The target is antibiotic biosynthesis monooxygenase from Phnomibacter.

Target sequence: MQPLTRVVKLTLMPEHIEAFRQIFQEHKQHIAAFEGCLELNAYQDNQEPHVFFTISRWSHTQALDNYRYSEFFKLLWSRVKPMFAAKAVAHSMTVV

Starting antibody Fv, numbered sequentially along each chain (H: marks heavy, L: marks light, and target residues have no prefix): VH: DVQLQESGPSLVKPSQTLSLTCSVTGDSIENNKWSWIRKFPGNRLEYMGYVGGNGDTNYNPSLKSRISITRDTSKNQYYLDLNSVTTEDTATYYCANSGLSYWGQGTLVTVSA VL: DIVLTQSPATLSVTPGNSVSLSCRASQSIIILLHWYQQKSHESPRLLIKFASELQSGIPSRFSGSGSGTDFTLSINSVETEDFGMYFCQQRYDINWTFGGGTKLEIK

Predicted starting complex, target first:
């Protein structure tokens, strides 16, 4: 199994920017504690402050899937999805 | 399947360093986070800390001045060093993955003069 | 530190009956609560993740519920192999703490 990088672009309604930051700050360590999560950060676009990217690195695909299908992810996603102005876009990638 | 096995001395004298090894098979040590847990007489469990694949660590604050968890990727092993032990450090020591879904068998370490 | 209080300390049950074990947190941990079983002379075994998610390979007679501060592990129709210690653990803060345990024993 090969490590992978997961990038998720989140486009928020502008009124939800601060709430999203607080939710990520609250839960960054909880996501990072999942088995196989090697790194996790969120980034705000400098030109479009309502656009965020989460970038995480996982030991293998099953580790990412264990997070994405967990009860914790379901809870977290239910809090953030109503904040979106556009559908989340995600890519799972391997280093070249 | 991931398997973990503790090894090291069963008896340590007070003031010495308790040193244990966890050997990991079925997974590469650098691709996960790896934990130490201990169980005291009387059935109390204590999470001691972990070392990550990149070498980062997270330690129980009550142990932070005395604990070191390190790894050796070439041997696929990680280690516990607990300095300045007392009889209160007598416990069964377990290694485990960070998810605590795979555990070693545990090794009893007695701290006694 | 987040303190987890498990009750009762000992629970006596006749096989075939159902039981519930309690874990109460000193502050909200949302659903970041896991349950473990440890039988005599064995290592702990993970049963439940995130309050209610059954770990692969664990019998369906085990279930978990709760959020916030109050959590329950339920065993429907206890079997003789279920006797032993049960521990809850929180992962909300950096210092991952365990509860003091509940001993499940034959009545």
């Amino acid at each position: 199994m090969q490590p992978l990088t997961r990038v998720v672009k989140l486009t928020l309604m502008p009124e939800h920017i601060e709430a999203f930051r607080q939710i990520f700050q609250e839960h960054k360590q909880h996501i990072a504690a999942f088995e196989g999560c090697l790194e996790l950060n969120a980034y705000q676009d400098n030109q479009e402050p309502h656009v965020f990217f989460t970038i995480s690195r996982w030991s293998h695909t099953q580790a990412l899937d264990n997070y994405r299908y967990s009860e914790f992810f379901k809870l977290l996603w239910s809090r953030v999805k109503p904040m979106f102005a556009a559908k989340a876009v995600a890519h799972s990638m391997t280093v070249v | 399947d991931v398997q973990l096995q503790e090894s090291g001395p069963s008896l340590v004298k007070p003031s010495q360093t308790l040193s244990l090894t966890c050997s990991v098979t079925g997974d590469s040590i650098e691709n996960n986070k790896w934990s130490w847990i201990r169980k005291f007489p009387g059935n109390r469990l204590e999470y001691m800390g972990y070392v990550g694949g990149n070498g980062d660590t997270n330690y129980n604050p009550s142990l932070k001045s005395r604990i070191s968890i390190t790894r050796d990727t070439s041997k696929n092993q990680y280690y516990l060093d607990l300095n300045s032990v007392t009889t209160e450090d007598t416990a069964t020591y377990y290694c485990a993955n960070s998810g605590l879904s795979y555990w070693g068998q545990g090794t009893l370490v007695t701290v006694s003069a | 530190d987040i303190v987890l209080t498990q009750s009762p300390a000992t629970l006596s049950v006749t096989p075939g009956n159902s039981v519930s074990l309690s874990c109460r947190a000193s502050q909200s941990i949302i659903i970041l609560l896991h349950w473990y079983q440890q039988k005599s002379h064995e290592s702990p075994r993970l049963l439940i993740k995130f309050a209610s998610e059954l770990q692969s390979g664990i019998p369906s007679r085990f279930s978990g519920s709760g959020s916030g501060t109050d959590f329950t592990l339920s065993i429907n129709s206890v079997e003789t192999e279920d006797f032993g210690m049960y521990f809850c653990q929180q992962r909300y803060d950096i210092n991952w703490t365990f509860g003091g345990g509940t001993k499940l024993e034959i009545k």

All structures and binding changes here are a model's predictions, not measurements.

The first variant is L:R91H/L:Y92L/L:D93S, in CDR-L3. L:Y92 lies against H30 and hydrogen bonds through its backbone to Q29 and H30, while L:R91 grazes H30 and A33, and L:D93 grazes Q29. Binding after these changes is predicted to be far weaker, and the starting design remains the current lead. The model cannot place the variant reliably. Losing the aromatic ring beside H30 may matter, but the three effects cannot be separated.

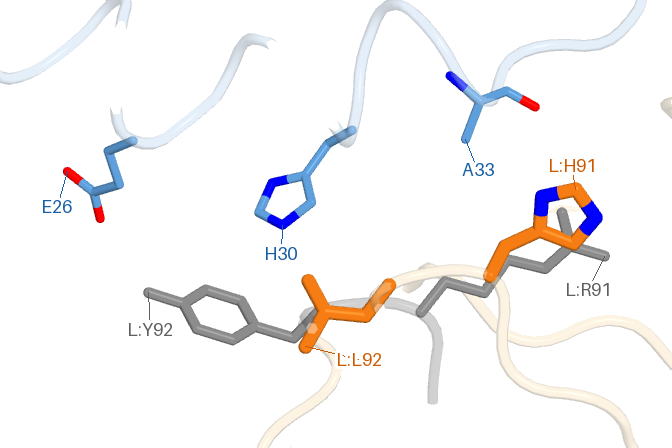
L:Y92L and L:R91H near E26, H30 and A33, with old side chains in gray, new ones in orange and target residues in blue. In every panel, a dashed line is a polar contact in that particular model; the description keeps to bonds found in a majority of the models.

Next comes H:N31R/H:S98P/L:Y92L. H:N31 only brushes G36, L38 and S59, H:S98 hydrogen bonds to E35 through backbone and side chain, and L:Y92 rests on H30. This variant is predicted to engage the target far less strongly than the current lead does. No dependable binding geometry emerges. Proline has neither serine's hydroxyl nor a backbone NH to offer E35, so it is a suspect alongside the lost tyrosine.

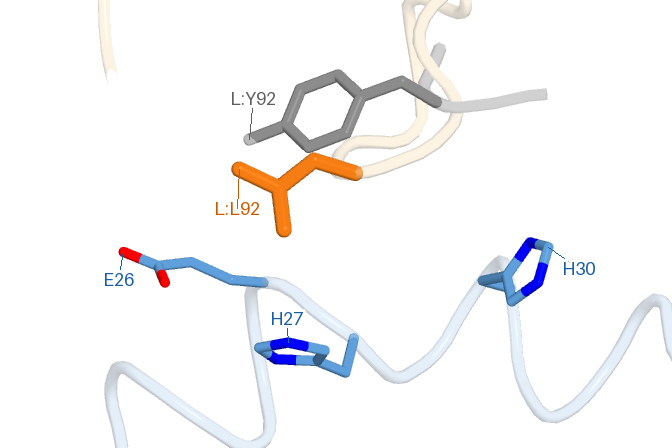
L:Y92L near E26, H27 and H30.

H:N31F puts an aromatic ring in CDR-H1, where the asparagine has only glancing contact with G36, L38 and S59. Relative to the current lead, it seems to leave predicted complex formation about the same, and it is not kept. The phenylalanine reaches P3, but that nonpolar contact apparently adds little.

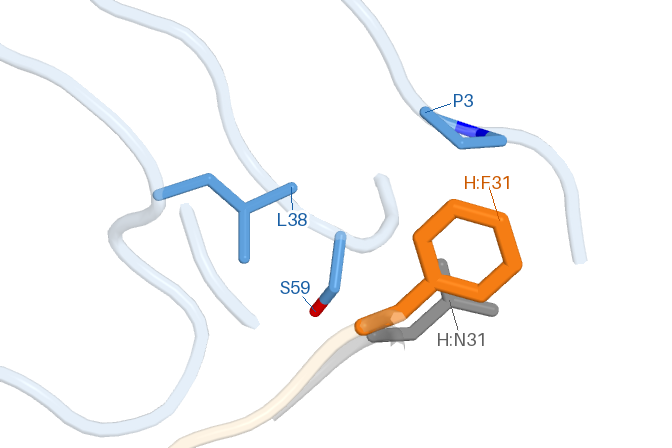
H:N31F near P3, L38 and S59.

H:N58Y changes a CDR-H2 residue with no lasting contact with the target. Binding after the change is predicted to be stronger, and this variant becomes the current lead. The tyrosine makes no stable contact either, though H:N31 now settles against S59. The effect may be indirect, and the contacts do not really explain it.

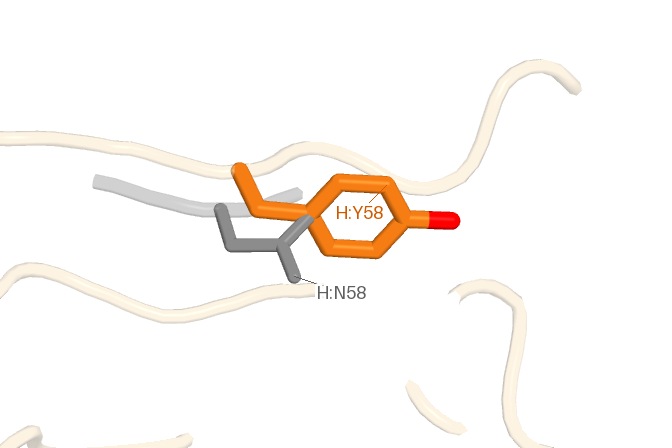
H:N58Y, with no target residue near enough to show.

H:N97Y/H:G99D/L:R91Q alters both CDR3 loops. In the current lead, H:N97 lies against E35 and hydrogen bonds to it, the H:G99 backbone bonds to the same glutamate, and L:R91 skims H30 and A33. The variant is expected to engage the target less strongly than the current lead does. H:Y97 still touches E35 but without the bond, and H:D99 puts a negative charge beside it. H:N32 and H:S98 lose their bonds to E35, and H:K33 its bond to the A32 backbone. New bonds from L:Q91 to H30 and from H:N32 to G36 do not compensate. Disruption around E35 is the likely cause, though no change is tested alone.

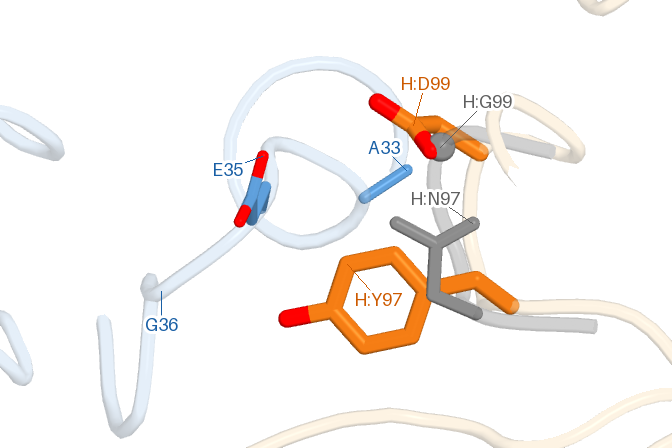
H:N97Y and H:G99D near A33, E35 and G36.

L:I94Y replaces an isoleucine that just reaches Q29. Relative to the current lead, it seems to disfavor complex formation in the model and is dropped. The tyrosine lies against Q29 and adds a backbone hydrogen bond to it, so the contacts do not account for the loss.

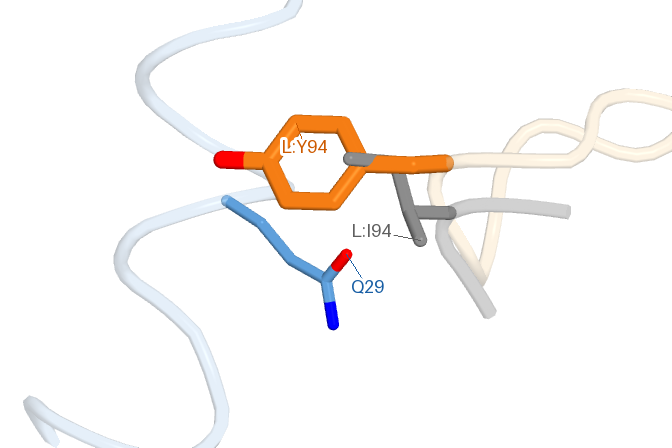
L:I94Y beside Q29.

L:Y92R changes the tyrosine that, in the current lead, rests on H30 and hydrogen bonds to E26, with backbone bonds to Q29 and H30. Binding after this single change is predicted to be far weaker, and the complex can no longer be placed with confidence. Arginine could in principle pair with E26, but this helix face appears to need tyrosine's flat ring and polar tip.

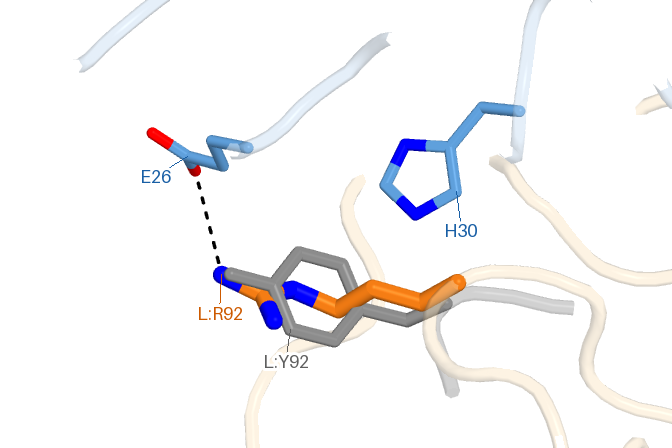
L:Y92R near E26 and H30.

In L:I30Y/L:L32Y/L:Y92N, the outgoing L:I30 touches L75, L:L32 sits against H30 and F72, and L:Y92 contacts E26, Q29 and H30. The variant is predicted to engage the target far less strongly than the current lead does. Its position on the target is unresolved. The larger CDR-L1 side chains may crowd the helices, but removing L:Y92 could be enough.

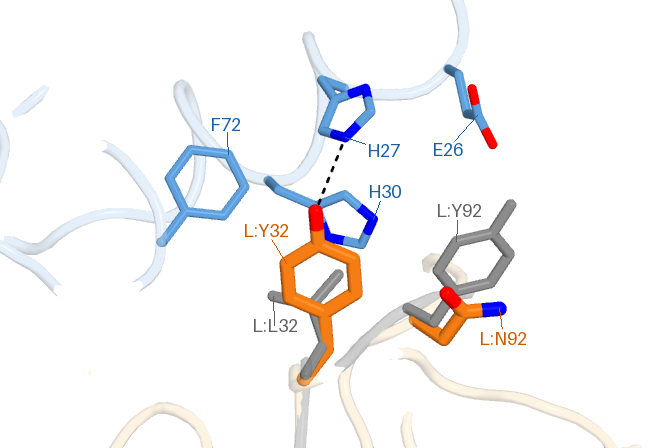
L:L32Y and L:Y92N near E26, H27, H30 and F72.

L:N95P changes a CDR-L3 residue that makes no consistent target contact. Relative to the current lead, it seems to disfavor the modelled complex. The proline is also out of contact, so the cause is unclear. It may distort the loop that presents L:Y92 and L:W96.

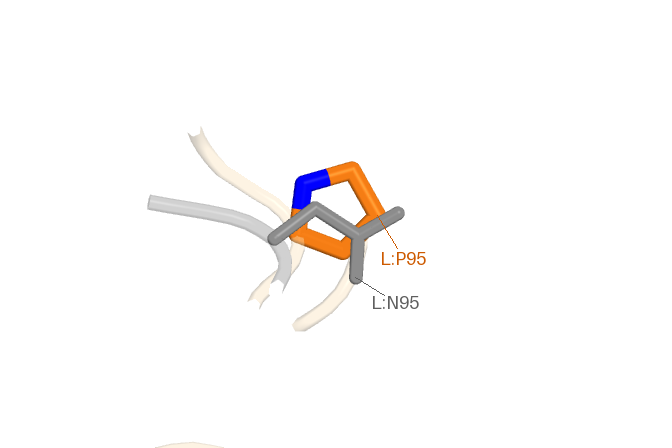
L:N95P, with no target residue within drawing range.

H:S98I replaces a CDR-H3 serine that hydrogen bonds to E35. Binding after the change is predicted to be stronger, and it joins H:N58Y in the current lead. The isoleucine nestles against A33 and E35, and its backbone hydrogen bonds to E35. The hydroxyl thus looks dispensable, and covering the methyl group of A33 with a nonpolar side chain is probably worth more.

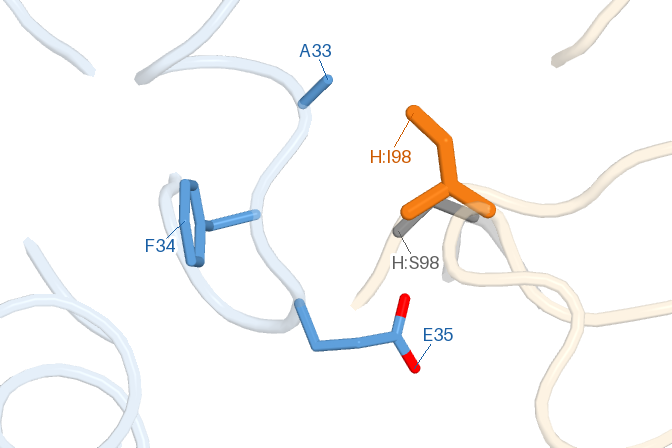
H:S98I near A33, F34 and E35.

H:N54R puts a long, positive side chain at a CDR-H2 position that has no regular target contact. The variant is predicted to engage the target about as strongly as the current lead does, and it is not adopted. The arginine lies against E39 and forms a salt bridge with it, while L:Y92 loses its packing against E26. That loss, or the cost of stripping water from the charges, may cancel the gain.

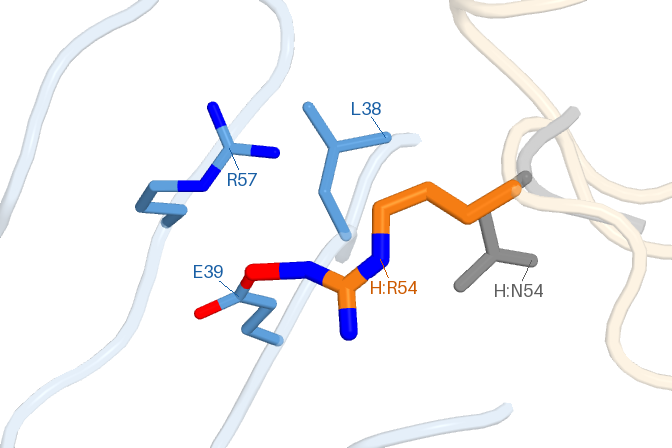
H:N54R near L38, E39 and R57.

L:I94Y returns, now with H:S98I in place and the isoleucine still just brushing Q29. Relative to the current lead, it again seems to disfavor predicted complex formation. This time the tyrosine holds no stable contact, and L:Y92 no longer packs against E26. Both results suggest that a bulky ring here sits poorly in CDR-L3.

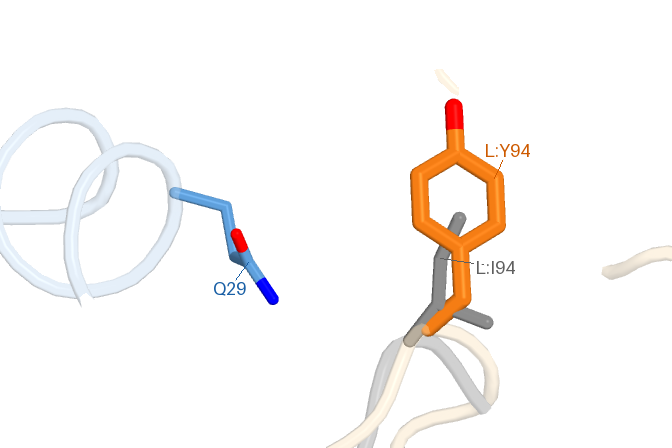
L:I94Y and the neighboring target residue Q29.

L:I31M/L:Y92E/L:W96Y changes three contact residues. L:I31 lies against E71 and L75, L:Y92 against E26 and H30, and L:W96 against A33. Binding after these changes is predicted to be far weaker, with no trustworthy arrangement of the complex. A glutamate replacing L:Y92 would lose the ring and might repel E26, although the other changes may contribute.

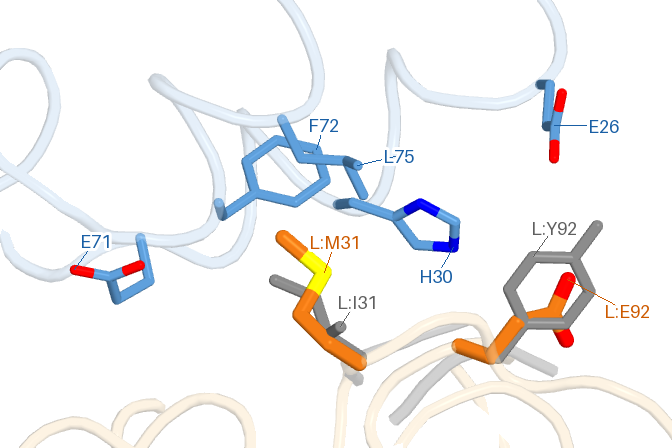
L:Y92E and L:I31M, laid onto the earlier design's pose, near E26, H30, E71, F72 and L75.

L:I30V trims one carbon from the isoleucine that touches L75. The variant is expected to engage the target far less strongly than the current lead does. The model finds no convincing placement for it. Valine may be too short to reach L75, though one small contact hardly explains so large a drop.

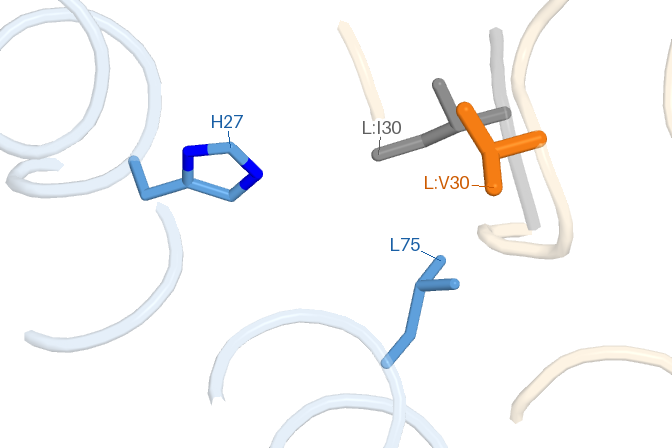
L:I30V near H27 and L75.

L:F50L replaces the CDR-L2 phenylalanine that lies against F34 and F72. Relative to the current lead, it seems to disfavor complex formation in the model. Leucine keeps F34 but loses F72. Although L:I31 picks up F72, L:I30 comes away from L75 and L:Y92 stops packing against E26. The aromatic ring probably spans the two target phenylalanines in a way leucine cannot.

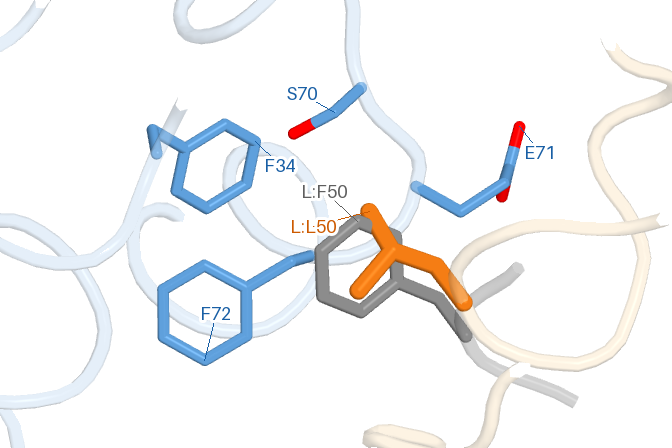
L:F50L near F34, S70, E71 and F72.

H:N31Y/L:Q55H/L:I94P touches three loops. H:N31 rests on S59, L:Q55 has no persistent target contact, and L:I94 grazes Q29. Binding after these changes is predicted to be stronger, and all three enter the current lead. H:Y31 covers both P3 and S59, L:P94 fits against Q29, and L:H55 stays out of contact. Broader packing or a stiffer CDR-L3 could be responsible, but no single change can take the credit, especially as a ring alone in H:N31F made little difference.

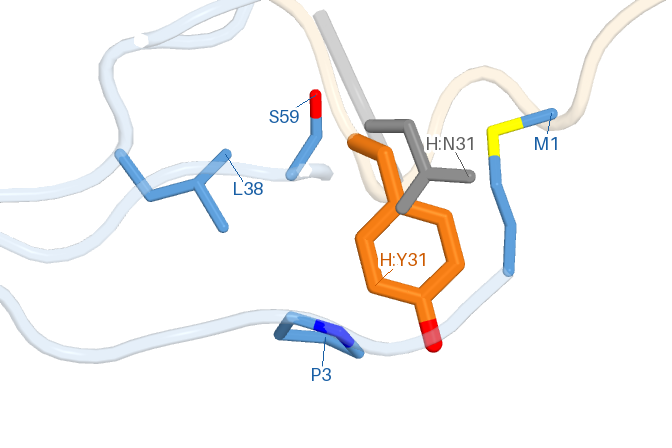
H:N31Y near M1, P3, L38 and S59.

In H:Y31I/L:F50L/L:S52N, the outgoing H:Y31 covers P3 and S59, L:F50 spans F34 and F72, and L:S52 brushes E71. The variant is predicted to engage the target far less strongly than the current lead does. H:I31 loses P3, L:L50 loses F72, and L:N52 still only brushes E71. L:I31 again picks up F72, but L:I30 leaves L75 and L:E53 loses its hydrogen bond to the E71 backbone. L:F50L was unfavorable alone and probably explains part of the drop.

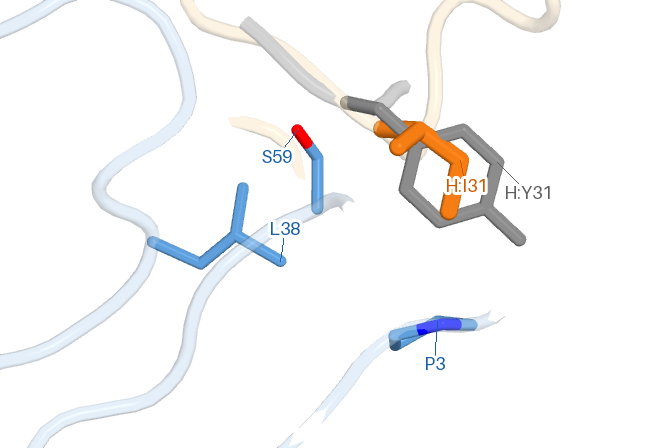
H:Y31I near P3, L38 and S59.

The best design overall carries H:N31Y/H:N58Y/H:S98I/L:Q55H/L:I94P. Its interface is modelled with confidence, and its predicted binding is far stronger than that of the starting design.

Final sequence: VH: DVQLQESGPSLVKPSQTLSLTCSVTGDSIEYNKWSWIRKFPGNRLEYMGYVGGNGDTYYNPSLKSRISITRDTSKNQYYLDLNSVTTEDTATYYCANIGLSYWGQGTLVTVSA VL: DIVLTQSPATLSVTPGNSVSLSCRASQSIIILLHWYQQKSHESPRLLIKFASELHSGIPSRFSGSGSGTDFTLSINSVETEDFGMYFCQQRYDPNWTFGGGTKLEIK

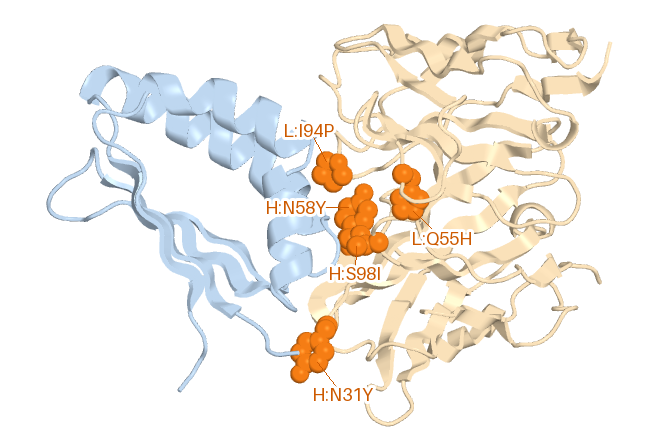
The whole final complex, with the target in pale blue, the binder in pale orange and side chains that differ from the start as orange spheres.

The predictions favor a binder that surrounds the loop residue E35 with neutral hydrogen bond donors and covers the nearby helices with close-fitting nonpolar and aromatic side chains. H:N32, H:N97 and the H:G99 backbone hold E35, while H:K33 bonds to the A32 backbone. A33 suits nonpolar cover from H:I98 and L:W96. The E26/H30 face favors tyrosine at L:92, and every variant lacking it fares far worse. Around F34, F72 and L75, the model prefers phenylalanine at L:50 and isoleucine at L:30, with L:I31 and L:L32 completing the packing and L:E53 bonding to the E71 backbone. At the edges, H:Y31 and L:P94 are favored as part of a group with L:H55, and H:Y58 helps without a steady contact.

The predictions argue against shortening L:I30, removing the ring of L:F50, and placing tyrosine at L:94 or proline at L:95. Less directly, they disfavor an acidic residue beside E35 or E26 and proline at H:98. An added peripheral contact, even a salt bridge, does not by itself improve predicted binding.